The starting design is a 70-residue minibinder with two helices, and the modelling cannot place it reliably on its target, the glutaredoxin domain of human thioredoxin reductase 3. All structures and binding changes described here are computational predictions, not observations.

Target sequence: RRHLVGLIERSRVVIFSKSYCPHSTRVKELFSSLGVECNVLELDQVDDGARVQEVLSEITNQKTVPNIFVNKVHVGGCDQTFQAYQSGLLQKLLQEDLAYD

Starting design: QLSLEEAYRFFKIAKRAFRVALSLLLETDSEQVEAFFKIAHEHYMAAAKAYEEAMIRDQKERRRRKKSSQ

Predicted starting complex, target first:
Amino acid sequence: RRHLVGLIERSRVVIFSKSYCPHSTRVKELFSSLGVECNVLELDQVDDGARVQEVLSEITNQKTVPNIFVNKVHVGGCDQTFQAYQSGLLQKLLQEDLAYD
Amino acid sequence: QLSLEEAYRFFKIAKRAFRVALSLLLETDSEQVEAFFKIAHEHYMAAAKAYEEAMIRDQKERRRRKKSSQ
Repeated sequence: RRHLVGLIERSRVVIFSKSYCPHSTRVKELFSSLGVECNVLELDQVDDGARVQEVLSEITNQKTVPNIFVNKVHVGGCDQTFQAYQSGLLQKLLQEDLAYD
Repeated sequence: QLSLEEAYRFFKIAKRAFRVALSLLLETDSEQVEAFFKIAHEHYMAAAKAYEEAMIRDQKERRRRKKSSQ
């Protein structure tokens, strides 16, 4: 199934996560504090979750969750998302729908 | 393994990410932005290679189907 590509293409923020991961909670709280809605896919709760995680690893070289995309841009995991926020990078990504293809 | 369509769409995503990272690097030259740029560049190159490989597989498959139907 192609839910992965579609979620990334149409979501301002998509978080690929597992329901038991506390790092996902921290990331969700960060986006909530910024007034930003997130689409969350809990990979342990969907039938093709393992395949989705495998494809994510192939295209991003990241095997872990949470795995975060903002406006189609791969940000990384929890640490990378907070580092992006601290540097101002995350805020710029959230503001930019760069219609630049 | 990615289909041709999936590989193309991920290539477009990675290309956008690289262009965004470059734009940010030009505006804000920091160690964190440089690290993000390096990662985005690596992902763009990997996605481009995967798309190229998917195109080659698709071409071979189409040529085999044409030969089989003749």

Round 1 makes one swap, E42K, reversing a charge on the binder's second helix. Without a settled pose, Glu42 has no contacts to describe. Predicted affinity is about the same, and the placement remains uncertain. This reversal alone seems to matter little, and the starting design stays the current lead.

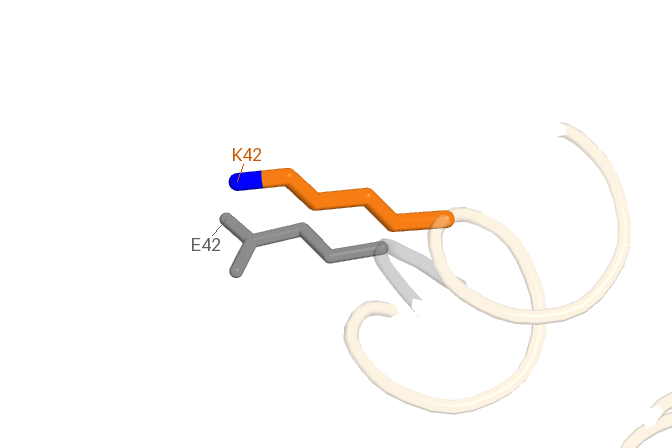
Close-up of E42K with no target residue near enough to draw; in all close-ups the old side chain is gray, the new one orange and any target residues blue. Dashes in these pictures mark polar contacts in a single prediction; the text follows the consensus of the predictions, so the two can differ.

Round 2 changes three hydrophobic residues on the first helix, none with a definite partner: F10Y, A17M and L24V. The variant scores below the current lead and is dropped. It too lacks a dependable pose, so contacts cannot explain the loss.

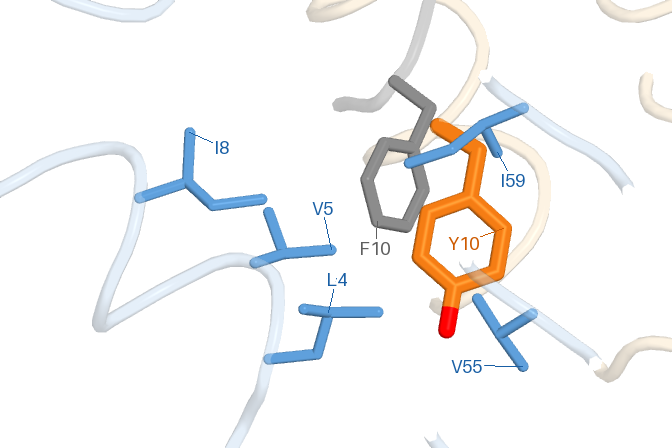
F10Y with target residues Leu4, Val5, Ile8, Val55 and Ile59.

Round 3 combines L2V near the binder's N terminus, A17Y on the first helix and Q32H on the second, again with no established contacts. Predicted affinity falls. The binder is still not reliably placed, which leaves the cause open, and the swaps are discarded.

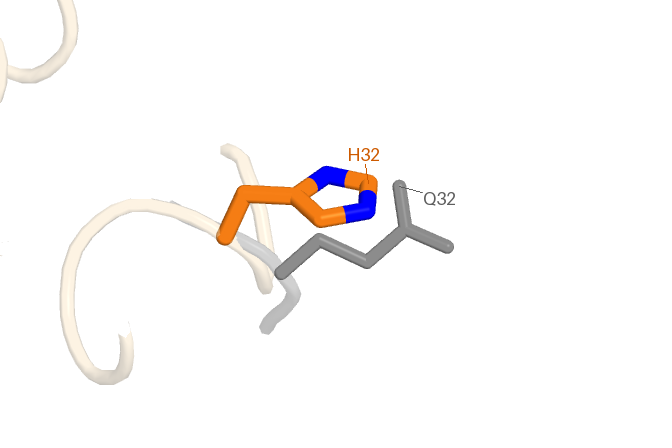
Q32H, with the old binder laid onto the new pose and no target residue near enough to draw.

Round 4 tries F10M on the first helix with E42K and E53K on the second, replacing an aromatic ring and two acids whose partners are unknown. This combination is expected to enhance affinity greatly, and it becomes the current lead. A defined interface now appears. The binder's Met10 nestles against Val5, Ile8 and Ile59 on the target's helices, Lys53 forms a salt bridge with target Glu58, and Lys42 only grazes target Thr60 and Asn61. Flexible methionine plausibly fits the branched hydrophobic side chains, while lysine at 53 may turn repulsion into attraction. Since E42K did little alone, the other two swaps are the likelier contributors, though their shares cannot be separated.

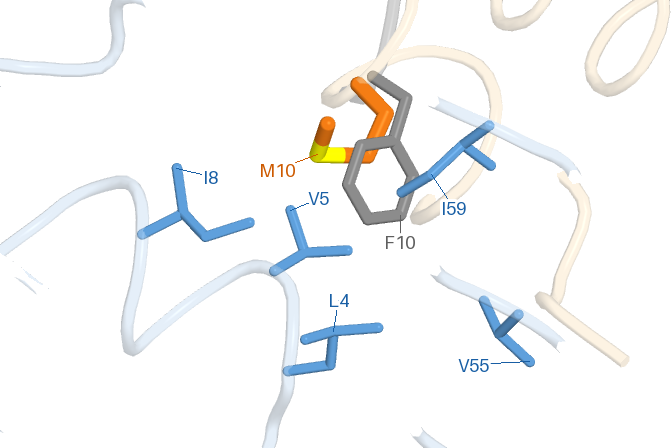
F10M with target residues Leu4, Val5, Ile8, Val55 and Ile59.

Round 5 introduces M10S, R16V and H43K. In the current lead, Met10 covers that hydrophobic patch, Arg16 rests on target Tyr100, and His43 lies against target Thr60 and His74. The variant is far inferior by the score and is set aside. The defined pose is gone. Serine is probably too small and polar for the patch, but either of the other swaps could also be responsible.

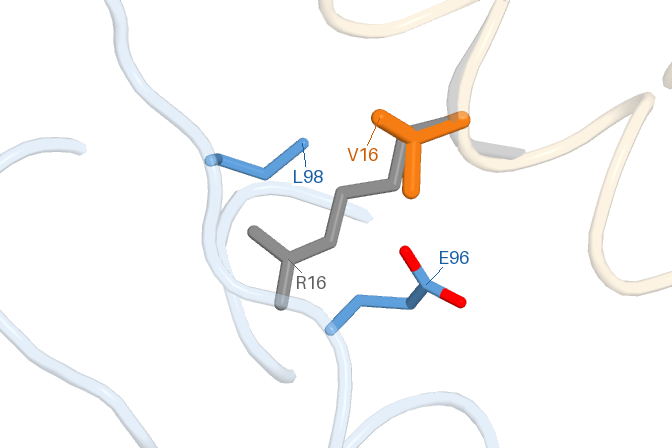
R16V with target Glu96 and Leu98, the old binder laid onto the new pose.

Round 6 tests H43N alone, exchanging the ring that touches target Thr60 and His74 for a smaller amide. Predicted affinity rises, and the swap is kept. Asn43 retains the Thr60 contact and hydrogen bonds to His74, on a target strand. Elsewhere, binder Ile13 gains target Ile8 and binder Val20 gains target Leu98, while binder Ile39 leaves target His74, Val75 and Gln80. A compact hydrogen-bonding group seems to suit this polar spot, and the adjusted packing may also help.

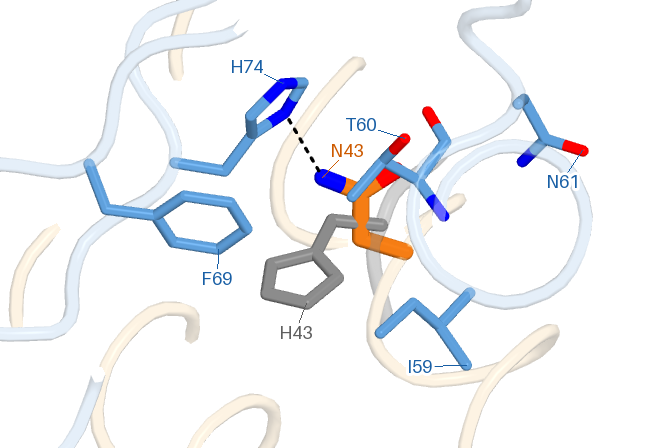
H43N with target residues Ile59, Thr60, Asn61, Phe69 and His74.

Round 7 makes the single swap A17L, enlarging a first-helix residue whose methyl group meets target Val73. This is expected to reduce affinity sharply, so Ala17 stays. With leucine, the binder has no trustworthy placement. There is probably too little room for the larger side chain, which would also fit the earlier losses in variants carrying methionine or tyrosine here.

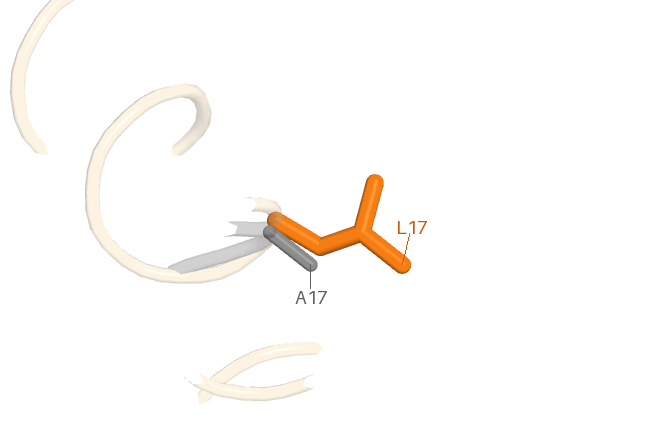
A17L, with the old binder laid onto the new pose and no target residue within drawing range.

Round 8 brings together R16A, F36D and A50I. The binder's Arg16 now touches target Ala99 and sits near the like charge of target Lys72. On the second helix, Phe36 contacts target Val73, Leu89 and Leu93, and Ala50 brushes target Glu58 and Ile59. The variant scores far below the current lead and is rejected. The binder sits differently, with none of the new residues holding a steady target contact. Charge at a hydrophobic patch or added bulk at 50 could have displaced it, but no swap is isolated.

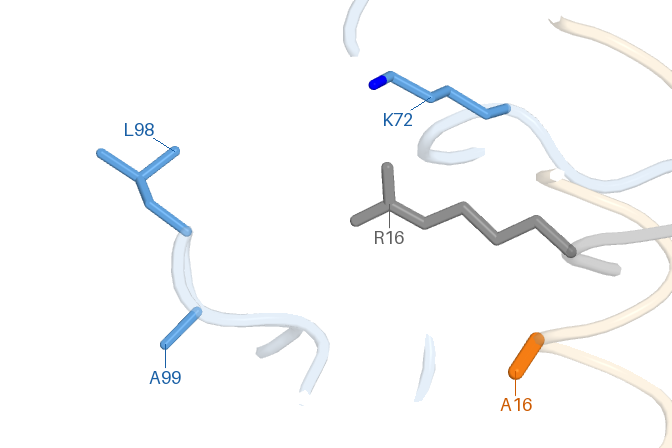
R16A with target residues Lys72, Leu98 and Ala99.

Round 9 tries M10F, S23L and K42H. Met10 lies on target Val5, Ile8 and Ile59, Ser23 has no consistent partner, and Lys42 leans on target Asn61. Predicted affinity falls, leaving the current lead in place. Phe10 keeps methionine's partners and adds target Leu4, while Leu23 and His42 only skim target Asp101 and Asn61, respectively. Among other shifts, binder Ala46 loses target Ile59, and binder Val20 trades target Leu98 for Val73. The rigid ring may disturb neighboring packing, though the accompanying swaps cloud that inference.

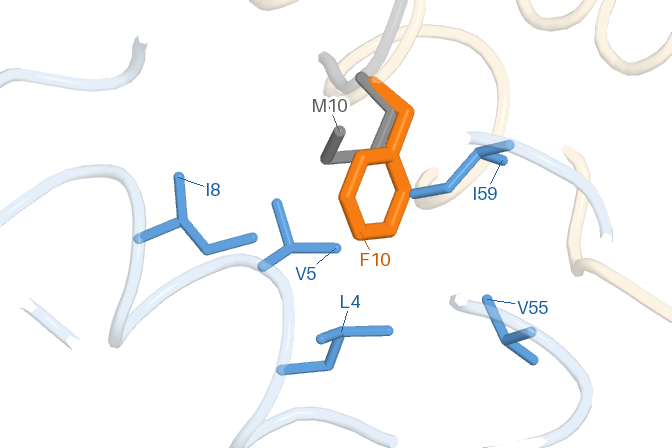
M10F with target residues Leu4, Val5, Ile8, Val55 and Ile59.

Round 10 installs aspartates through E5D, V20D and K42D. Glu5 makes no lasting target contact, Val20 touches target Leu98, and Lys42 touches target Asn61. The variant scores about level with the current lead and is not adopted. Asp20 meets target Leu98 and Ala99, while Asp5 and Asp42 have no steady partners. Binder Arg16 gains a salt bridge to target Asp101, and binder Leu24 and Phe36 reach Leu98, but binder Ile13 loses target Ile8 and Glu9. These gains and losses may cancel.

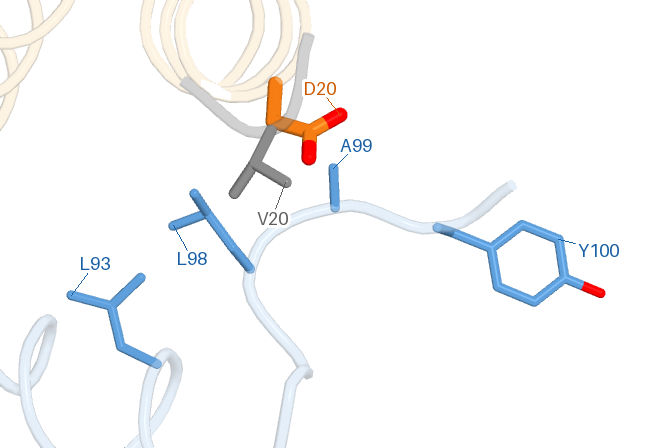
V20D with target residues Leu93, Leu98, Ala99 and Tyr100.

Round 11 isolates F36D, removing the ring that lies on target Val73, Leu89 and Leu93. Predicted affinity is essentially unchanged, and the current lead keeps Phe36. Asp36 has no stable target contact, and the binder adopts another pose. The contacts do not explain why losing this packing costs so little, but the result shows that F36D alone cannot account for the steep drop in round 8.

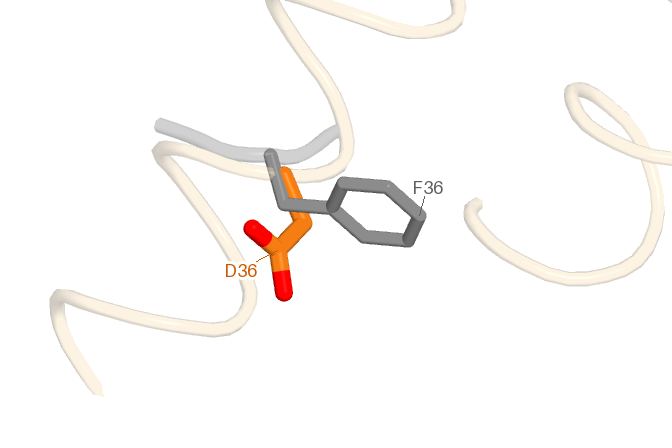
F36D, with the old binder laid onto the new pose and no target residue close enough to show.

Round 12 combines R16A, V20K and K42E. Beforehand, Arg16 touches target Ala99 close to target Lys72, Val20 meets target Leu98, and Lys42 meets target Asn61. The variant is superior by the score and becomes the current lead. Ala16 tucks against Leu98 and Tyr100 in the target's C-terminal loop. Lys20 lies along target Leu93 and Leu98 and forms a salt bridge with target Glu96, while Glu42 hardly reaches Asn61. Binder Lys12 and Ile13 also gain Tyr100, although Ile13 loses target Ile8 and binder Ala17 eases off target Val73. Relief of repulsion at 16 and the new charge pair at 20 are plausible reasons, though neither is tested alone.

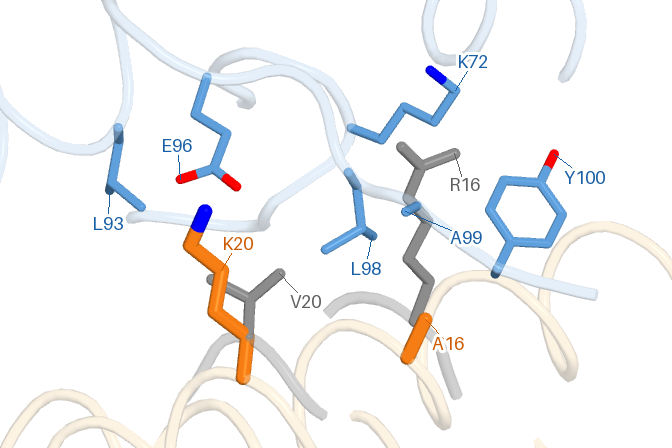
R16A and V20K with target residues Lys72, Leu93, Glu96, Leu98, Ala99 and Tyr100.

Round 13 adds bulk with A17I, E42Y and A46I. Ala17 lightly touches target Val73 and Leu98, Glu42 grazes target Asn61, and Ala46 sits against target Ile59. Predicted affinity falls steeply, and the swaps are dropped. No reliable pose remains. Crowding is a likely cause, since branched isoleucines replace two alanines facing the target, one of which already resisted enlargement to leucine.

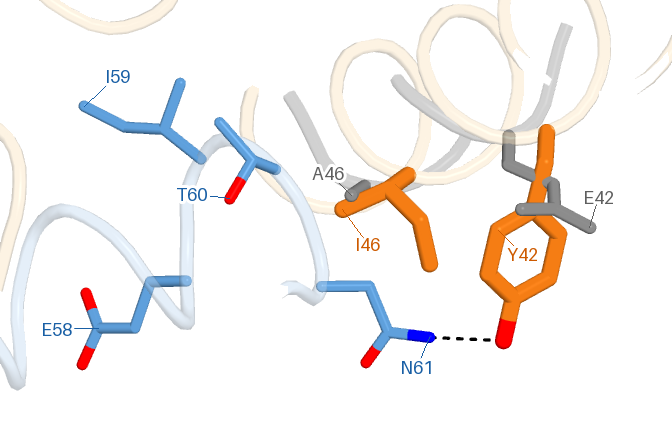
A46I and E42Y with target residues Glu58, Ile59, Thr60 and Asn61.

Round 14 applies A16R, A17G and F36D. Ala16 contacts target Leu98 and Tyr100, Ala17 just reaches target Val73 and Leu98, and Phe36 covers target Val73 and Leu89. The variant scores below the current lead and is not kept. The pose changes, and all three positions lack steady target contacts. Glycine may loosen the helix and arginine may fit the target loop less well, but their effects cannot be separated from that of Asp36.

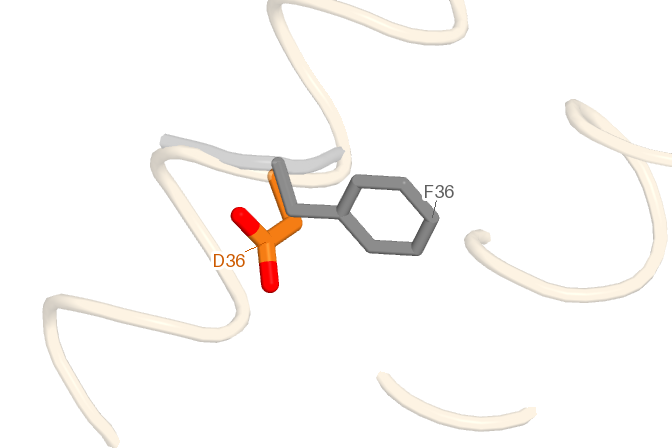
F36D in this combination, with the old binder laid onto the new pose and no target residue near enough to draw.

The best design overall is the one from round 12, which carries F10M, R16A, V20K, H43N and E53K, with position 42 back at glutamate. It scores far above the start, and its interface is predicted with confidence.

Final design: QLSLEEAYRMFKIAKAAFRKALSLLLETDSEQVEAFFKIAHENYMAAAKAYEKAMIRDQKERRRRKKSSQ

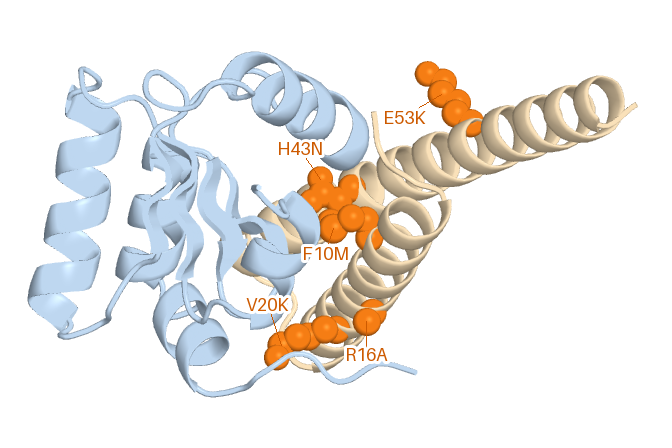
The whole final complex, with the target pale blue, the binder pale orange and side chains that differ from the start as orange spheres.

The predictions favor a binder that engages this target with both helices. On the first, they favor flexible, hydrophobic Met10 against target Val5, Ile8 and Ile59, with binder Arg9 pairing with target Glu9 nearby. Small Ala16 joins Lys12 and Ile13 around target Tyr100, and long, positive Lys20 reaches target Glu96. The preferences at 10, 16 and 20 all rest on grouped swaps.

On the second helix, the clearest preference is a compact amide at 43 that hydrogen bonds to target His74. Ala46 and Ala50 lie against target Ile59 and Glu58, respectively. Phe36 covers target Val73 and Leu89, and appears to matter more for the pose than for predicted affinity. Lys53 belongs to a favorable combination, though its salt bridge is not among the final contacts, and position 42 accepts either charge. The predictions argue most directly against enlarging Ala17, and more tentatively against glycine there, serine or aromatic rings at 10, and added bulk at 46 or 50.